Student: The target is a polymerase nucleotidyl transferase domain-containing protein: MLPRERLRREAEGLISRFLERIRHLRPRCVVLFGSYARGDFTEGSDLDLCVVARELPEDELARRTLSGYCIPKVRAVGFFPDEFMKFLRERRFFVYDIVSEGIPVYDDGFFEKAREVYSECLEKFGIVREPQGWRVDG

The starting binder is a nanobody: QWQLVESGGGLVQAGGSLRLSCTASGFLSDINYVGWYRQTAGNEREWVAFIVIFGSTGYADSVKGRFTISRDNAKNTVYLQMNSLKPEDTAVYYCAARNIRRGLGMHWGQGTPVTVSS

Structure prediction before any mutation:
């Protein structure tokens, strides 16, 4: 088995464990982003997961870090559903990175809707993806 | 240049089954997401199911428990097994895939029509 294929199989297991750990939060979606979503992961890469769920802490820092749900190698960030949509409409480009490159590992339809909102925002605001980030045309 | 080709659509009685296939002319191993979508005349395309390179699957509520998505990497093919079909499942079914490299949008097949008669 090639080294990258081994890492991919390990990631499948980590994703499964993480999904079970957060099941009680009743997520709308869980989205893989970062190096594992882009395909450029290495032995040192963290598995980056975005959780959109209603049952997250009201404290923003606790929600963003998902403290209490961490497992080794997994870095997770959390958003309320309305918060995620608001951030798209406010052009908070971190969530644009997640939507543009993200791979849903769980979705009840929320992420598909978020992709639609993202596409609408790109057109409405003239947003263009560049290698180093995002640019607003004109 | 690579293509997606859907097959397996047709006419079936309510309660029946169909298996749709989505075959990639290129390399399935570079595809990190495959989704099935469906569209009725005059309506927007509706997401049905997905499978990702890491093995996770997801289903729209309207099809949970009746449809199963799977992939066969040796055949470069993703399947949608549709059981307990209802007239409401009548649509043109499309597969779509994303390349693992960012900057590439969804690649869409041409669609395979499915008609479920009552």
């Amino acid at each position: 088995m090639l080294p990258r294929e081994r890492l991919r199989r390990e990631a499948e297991g980590l994703i499964s464990r993480f999904l079970e750990r957060i099941r009680h939060l009743r997520p709308r979606c869980v989205v893989l982003f970062g190096s594992y979503a882009r395909g450029d992961f290495t032995e040192g890469s963290d598995l980056d997961l975005c959780v959109v769920a209603r049952e997250l802490p009201e404290d923003e820092l606790a929600r963003r870090t998902l403290s209490g749900y961490c497992i080794p190698k997994v870095r997770a960030v959390g958003f309320f559903p309305d918060e995620f949509m608001k951030f798209l409409r406010e052009r908070r480009f971190f969530v644009y990175d997640i939507v543009s490159e993200g791979i849903p590992v769980y979705d009840d339809g929320f992420f598909e809707k978020a992709r639609e909102v993202y596409s609408e925002c790109l057109e409405k605001f003239g947003i263009v993806r560049e290698p180093q980030g995002w640019r607003v045309d004109g | 240049q690579w293509q997606l080709v859907e097959s397996g659509g047709g006419l079936v009685q309510a309660g029946g089954s169909l298996r749709l296939s989505c075959t990639a002319s290129g390399f399935l191993s570079d595809i990190n997401y495959v989704g099935w979508y469906r569209q009725t005349a005059g309506n927007e395309r509706e997401w049905v199911a997905f499978i990702v390179i890491f093995g996770s699957t997801g289903y729209a509520d309207s099809v949970k428990g009746r449809f199963t998505i799977s992939r066969d990497n040796a055949k470069n093919t993703v399947y949608l097994q549709m059981n307990s079909l209802k007239p409401e499942d009548t649509a043109v079914y499309y597969c779509a895939a994303r390349n693992i490299r960012r900057g590439l949008g969804m690649h869409w097949g041409q669609g395979t029509p499915v008609t479920v008669s009552s």

How does it sit on the target?

Tutor: It has no reliable placement. All structures and binding effects here are computed, with no binder made or tested. Numbering runs sequentially along each chain, not by an antibody scheme.

Student: How would tyrosine 59 to lysine, in the binder's CDR2, change engagement?

Tutor: It weakens predicted engagement. Neither version settles into a pose, so contacts cannot say why.

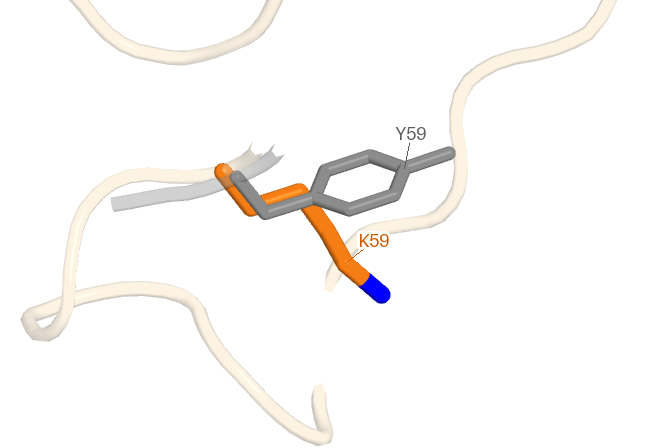
Tyrosine 59 to lysine, with the old side chain gray and the new orange; target residues, otherwise blue, are too distant to appear. Throughout, dashed lines are the polar contacts of just the one model drawn; some don't hold up in repeat predictions, and the text doesn't count them.

Student: What happens with phenylalanine 50 to arginine plus glycine 55 to arginine, both in CDR2?

Tutor: Predicted binding goes down, and the placement stays uncertain.

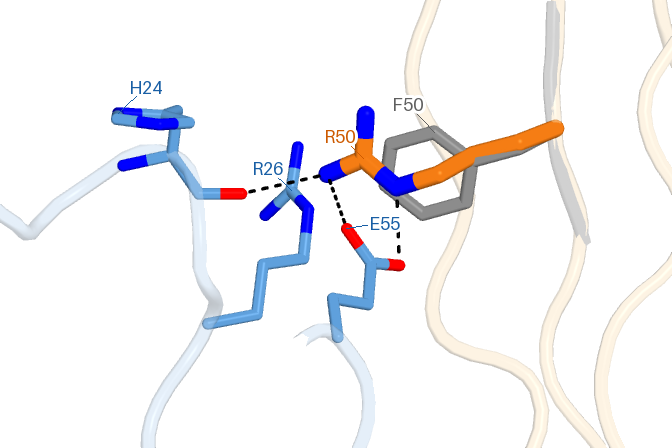
Phenylalanine 50 to arginine, superimposed near target His24, Arg26 and Glu55.

Student: Are phenylalanine 50 to histidine and glycine 55 to lysine tolerated together?

Tutor: No, modelled affinity is lost, again with no trustworthy interface to interpret.

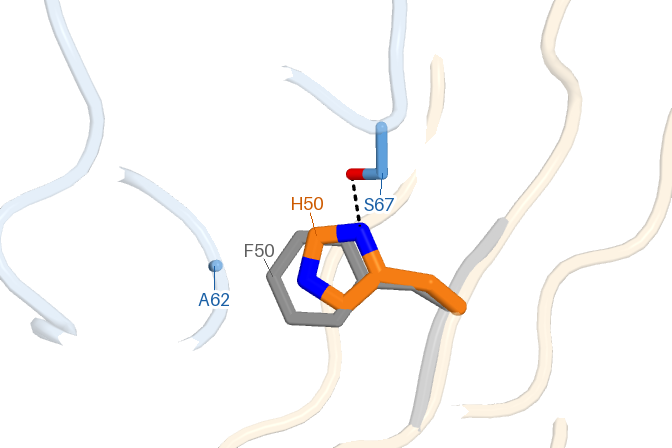
Phenylalanine 50 to histidine, superimposed near target Ala62 and Ser67.

Student: Threonine 57 to isoleucine, in CDR2: keep or toss?

Tutor: Toss; predicted binding worsens, and the binder still finds no definite site.

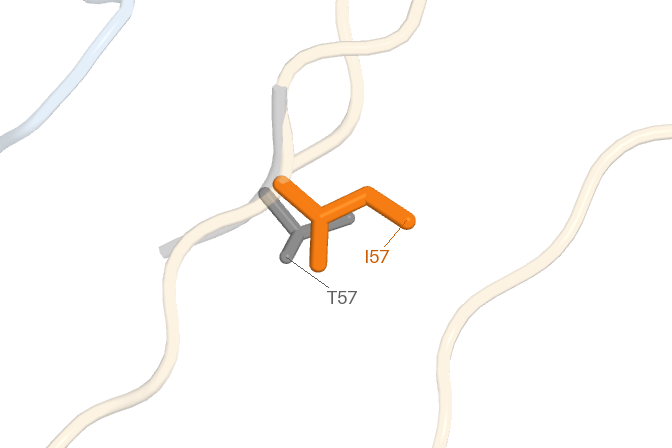
Threonine 57 to isoleucine, with no target residue nearby.

Student: What would you expect from serine 56 to lysine in CDR2 with arginine 102 to aspartate in CDR3?

Tutor: Expect weaker binding. The pose remains unresolved, and the starting design is still the current lead.

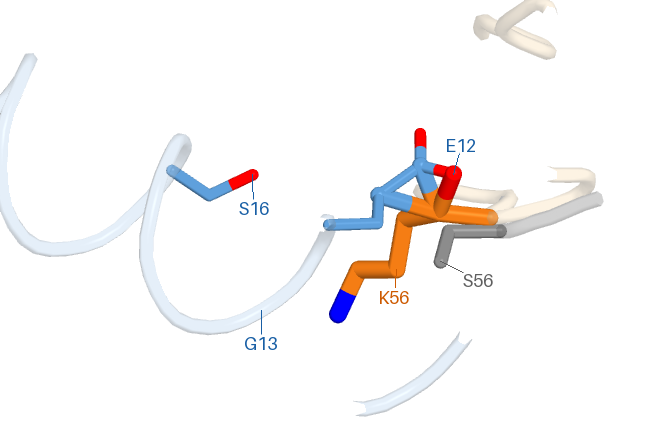
Serine 56 to lysine, superimposed near target Glu12, Gly13 and Ser16.

Student: How would glycine 105 to aspartate, in CDR3, change engagement?

Tutor: It greatly strengthens predicted engagement, making this the current lead. The binder now settles around the target's strand from Ile103 to Asp107. Its Asp105 makes no lasting contact with the target, so the effect may be indirect: replacing a flexible glycine could restrict CDR3 to a useful shape.

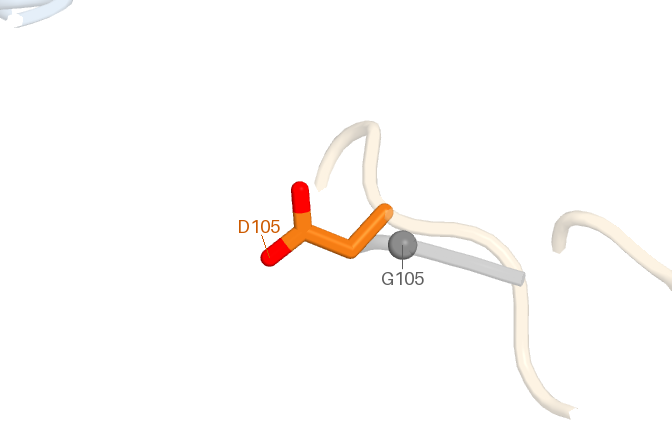
Glycine 105 to aspartate, with no target residue close enough to draw.

Student: In CDR1, Tyr33 rests against target Pro104 and Arg115 and hydrogen-bonds to Glu112 and Arg115. Binder Phe50 meets target Pro104, Tyr106 and Asp107. What happens with tyrosine 33 to phenylalanine plus phenylalanine 50 to leucine?

Tutor: Predicted binding falls sharply, and the pose becomes unreliable. Phenylalanine lacks the hydrogen-bonding hydroxyl and leucine lacks the flat ring; either loss could be responsible.

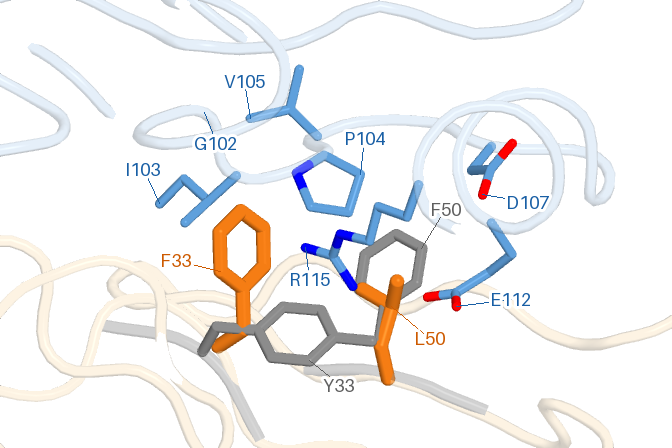
Tyrosine 33 to phenylalanine and phenylalanine 50 to leucine, superimposed near target Pro104, Asp107, Glu112 and Arg115.

Student: In CDR3, Arg98 hydrogen-bonds to the backbone of target Ser100, Glu101 and Gly102, while binder Leu104 lies against the first two. Are arginine 98 to leucine and leucine 104 to proline tolerated?

Tutor: No, much predicted affinity is lost, along with a clear pose. Leucine's side chain cannot make those bonds, and proline may distort the loop, but this trial cannot separate them.

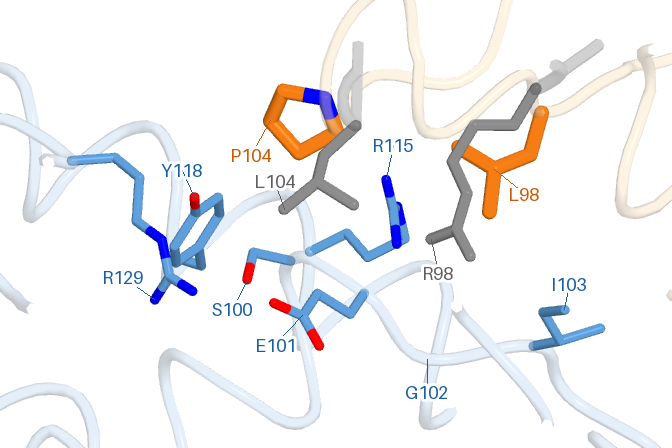
Arginine 98 to leucine and leucine 104 to proline, beside target Ser100, Glu101 and Gly102.

Student: Asn32 in CDR1 hydrogen-bonds to the backbone of target Ala37 and touches target Ile103. Asparagine 32 to serine: keep or toss?

Tutor: Toss; computed binding worsens. Serine still touches Ile103 but loses the bond, and binder Arg98 loses its bond to target Glu101. Serine may be too short to fill this spot.

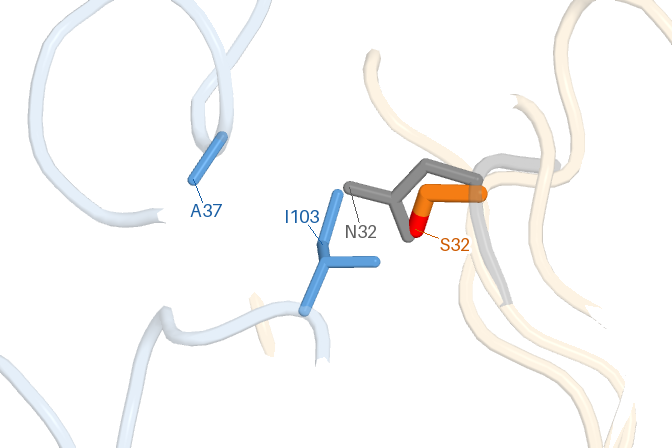
Asparagine 32 to serine, beside target Ala37 and Ile103.

Student: What would you expect from leucine 104 to serine, where the binder covers target Ser100 and Glu101?

Tutor: Expect weaker binding. Serine holds no consistent contact, and hydrogen bonds from binder Tyr33 to target Arg115 and binder Arg98 to target Glu101 disappear. A nonpolar side chain here may brace the surrounding interface.

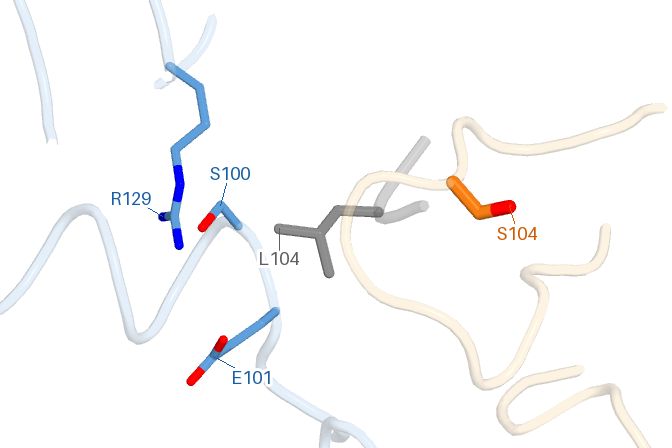
Leucine 104 to serine, near target Ser100, Glu101 and Arg129.

Student: Val52 in CDR2 sits on target Ile103 and Pro104, next to the backbone that binder Arg98 grips. How would valine 52 to phenylalanine with arginine 98 to glutamine change engagement?

Tutor: They greatly weaken modelled engagement, leaving no dependable pose. The ring may crowd the strand, or glutamine may fall short of the backbone; neither is isolated.

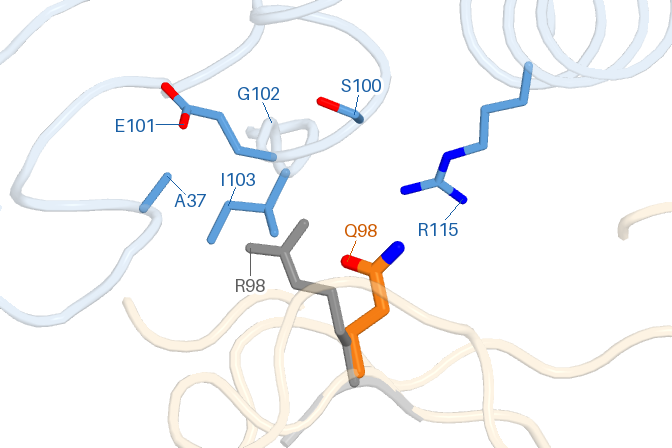
Arginine 98 to glutamine, superimposed near target Ser100, Glu101 and Gly102.

Student: Beside that valine, binder Ile53 leans on target Arg8. What happens with valine 52 to histidine plus isoleucine 53 to serine?

Tutor: Predicted binding drops steeply, and the placement becomes doubtful. Both replacements put polar groups where nonpolar ones fit against the target, so either could be costly.

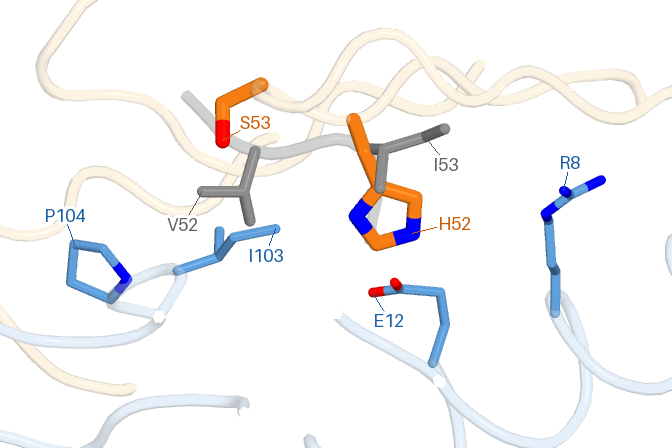
Valine 52 to histidine and isoleucine 53 to serine, near target Arg8, Glu12, Ile103 and Pro104.

Student: Ile100 in CDR3 lies against target Arg38. Is isoleucine 100 to arginine tolerated?

Tutor: No, computed affinity falls a long way, with no settled pose. A positive charge beside Arg38 may be more than this interface can absorb.

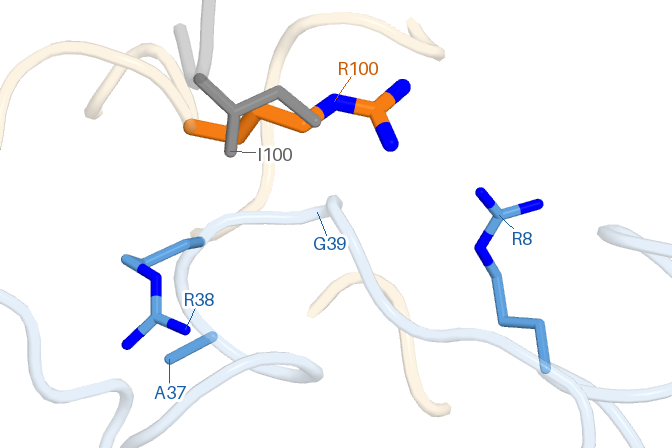
Isoleucine 100 to arginine, near target Arg8, Ala37, Arg38 and Gly39.

Student: At the same contact, isoleucine 100 to leucine: keep or toss?

Tutor: Toss; predicted binding is far worse and the pose uncertain. Charge cannot explain this one, which suggests that the current lead depends on isoleucine's shape, branched close to the backbone.

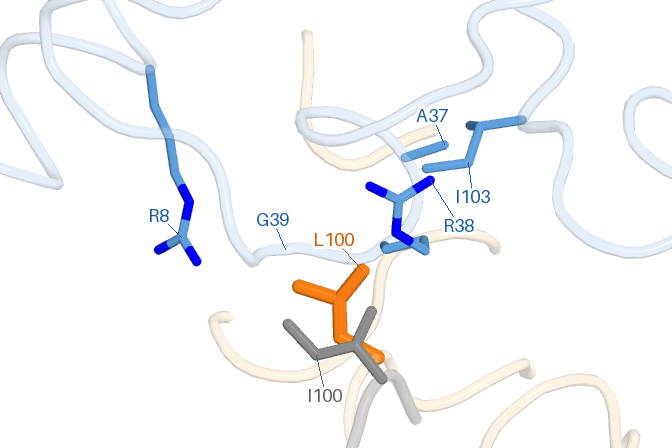
Isoleucine 100 to leucine, near target Ala37, Arg38, Gly39 and Ile103.

Student: Ser29 in CDR1 just grazes target Arg8, while binder Tyr33 bonds to target Glu112 and Arg115. What would you expect from serine 29 to histidine with tyrosine 33 to arginine?

Tutor: Expect much weaker binding, without a reliable pose. Trading the ring for a positive charge near Arg115 is a plausible cause, though the histidine could contribute.

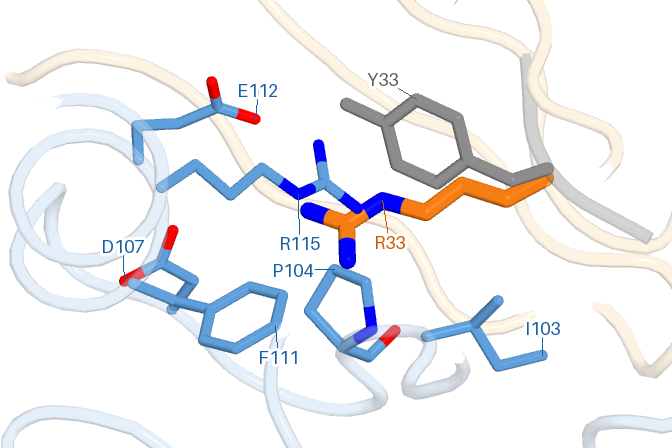
Tyrosine 33 to arginine, superimposed near target Pro104, Glu112 and Arg115.

Student: Binder Ser56 touches target Val105 and hydrogen-bonds to its backbone, and binder Ile100 still meets target Arg38. How would serine 56 to phenylalanine with isoleucine 100 to arginine change engagement?

Tutor: They strengthen predicted engagement, and both join Asp105 in the current lead. Phe56 gives up the bond but spreads across target Glu12, Ile15, Leu19 and Val105, while binder Arg100 only brushes target Ala37, Arg38 and Gly39. Binder Phe54 lets go of target Ala11, Glu12 and Ile15, and binder Leu104 now meets target Tyr118. Since the arginine alone is harmful, the gain probably comes from the ring filling a largely nonpolar patch between helix and strand.

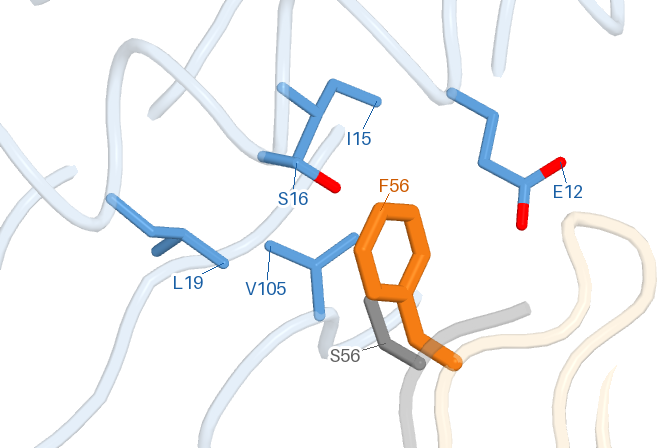
Serine 56 to phenylalanine, among target Glu12, Ile15, Ser16, Leu19 and Val105.

Student: Binder Tyr33 retains its contacts with target Pro104, Glu112 and Arg115. What happens with tyrosine 33 to aspartate?

Tutor: Modelled binding goes down sharply, and the pose is no longer clear. This single replacement shows that the position matters. Aspartate probably cannot cover Pro104 and may repel Glu112.

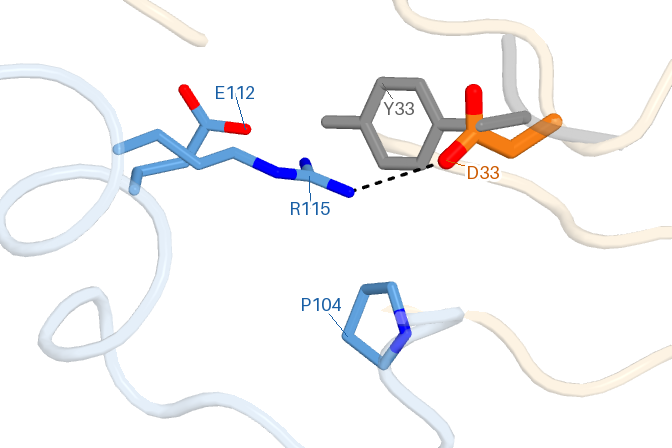
Tyrosine 33 to aspartate, beside target Pro104, Glu112 and Arg115.

Student: Binder Asn32 now touches only target Ile103, and binder Leu104 rests on target Tyr118. Are asparagine 32 to methionine and leucine 104 to valine tolerated?

Tutor: Yes, and predicted affinity improves greatly, so both enter the current lead. Met32 spans target Gly39 and Ile103, and binder Val104 sits against target Ser100 and Glu101. Framework Tyr37 gains a hydrogen bond to target Arg115, while binder Phe54 and Phe56 pick up target Ala11 and Ser16, respectively. Better nonpolar fit may seat the whole binder more snugly, though neither replacement can be credited alone.

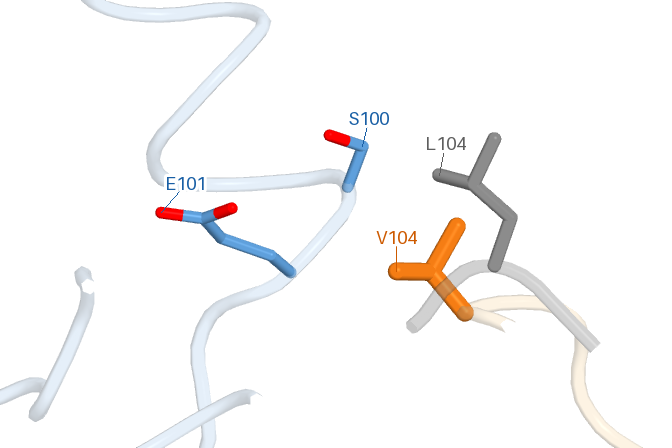
Leucine 104 to valine, superimposed beside target Ser100 and Glu101.

Student: Which design comes out best overall?

Tutor: This one, with a confident pose and far better predicted binding than the start: QWQLVESGGGLVQAGGSLRLSCTASGFLSDIMYVGWYRQTAGNEREWVAFIVIFGFTGYADSVKGRFTISRDNAKNTVYLQMNSLKPEDTAVYYCAARNRRRGVDMHWGQGTPVTVSS

It carries asparagine 32 to methionine, serine 56 to phenylalanine, isoleucine 100 to arginine, leucine 104 to valine and glycine 105 to aspartate.

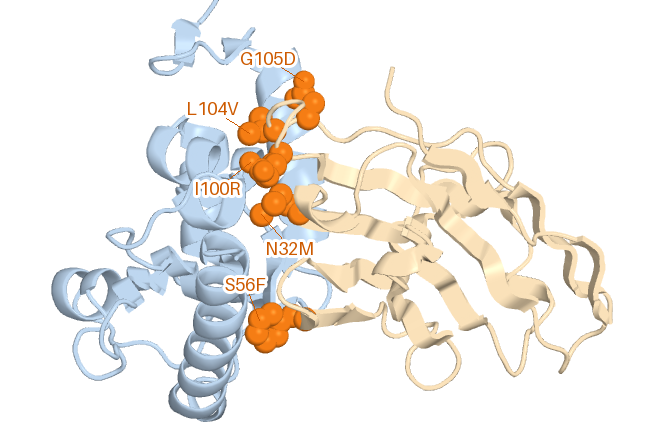
The final complex, with the target pale blue, the binder pale orange and side chains that differ from the start as orange spheres.

Student: What does this target want from a binder?

Tutor: The predictions favor nonpolar cover for target Ile103 and Pro104, supplied by binder Met32, Phe50 and Val52. They also favor aromatic rings at binder positions 54 and 56 against the neighbouring helix, with Ile53 on target Arg8.

Hydrogen bonds flank that core. Binder Tyr33 and Tyr37 engage target Glu112 and Arg115, with framework Trp47 also against Glu112, and binder Arg98 reaches the target backbone from Ser100 to Gly102. In CDR3, the favored design has a compact nonpolar residue at 104 and aspartate rather than glycine at 105.

In the binder, the predictions disfavor serine at 32 or 104, aspartate at 33, and leucine or arginine at 100 as lone replacements. Replacing Phe50, Val52, Ile53 or Arg98 also looks risky, although that evidence comes only from pairs. Like charges remain close between binder Glu44, Arg98 and Arg100 and target Glu116, Arg115 and Arg4, respectively, and are best read as tolerated rather than worth copying.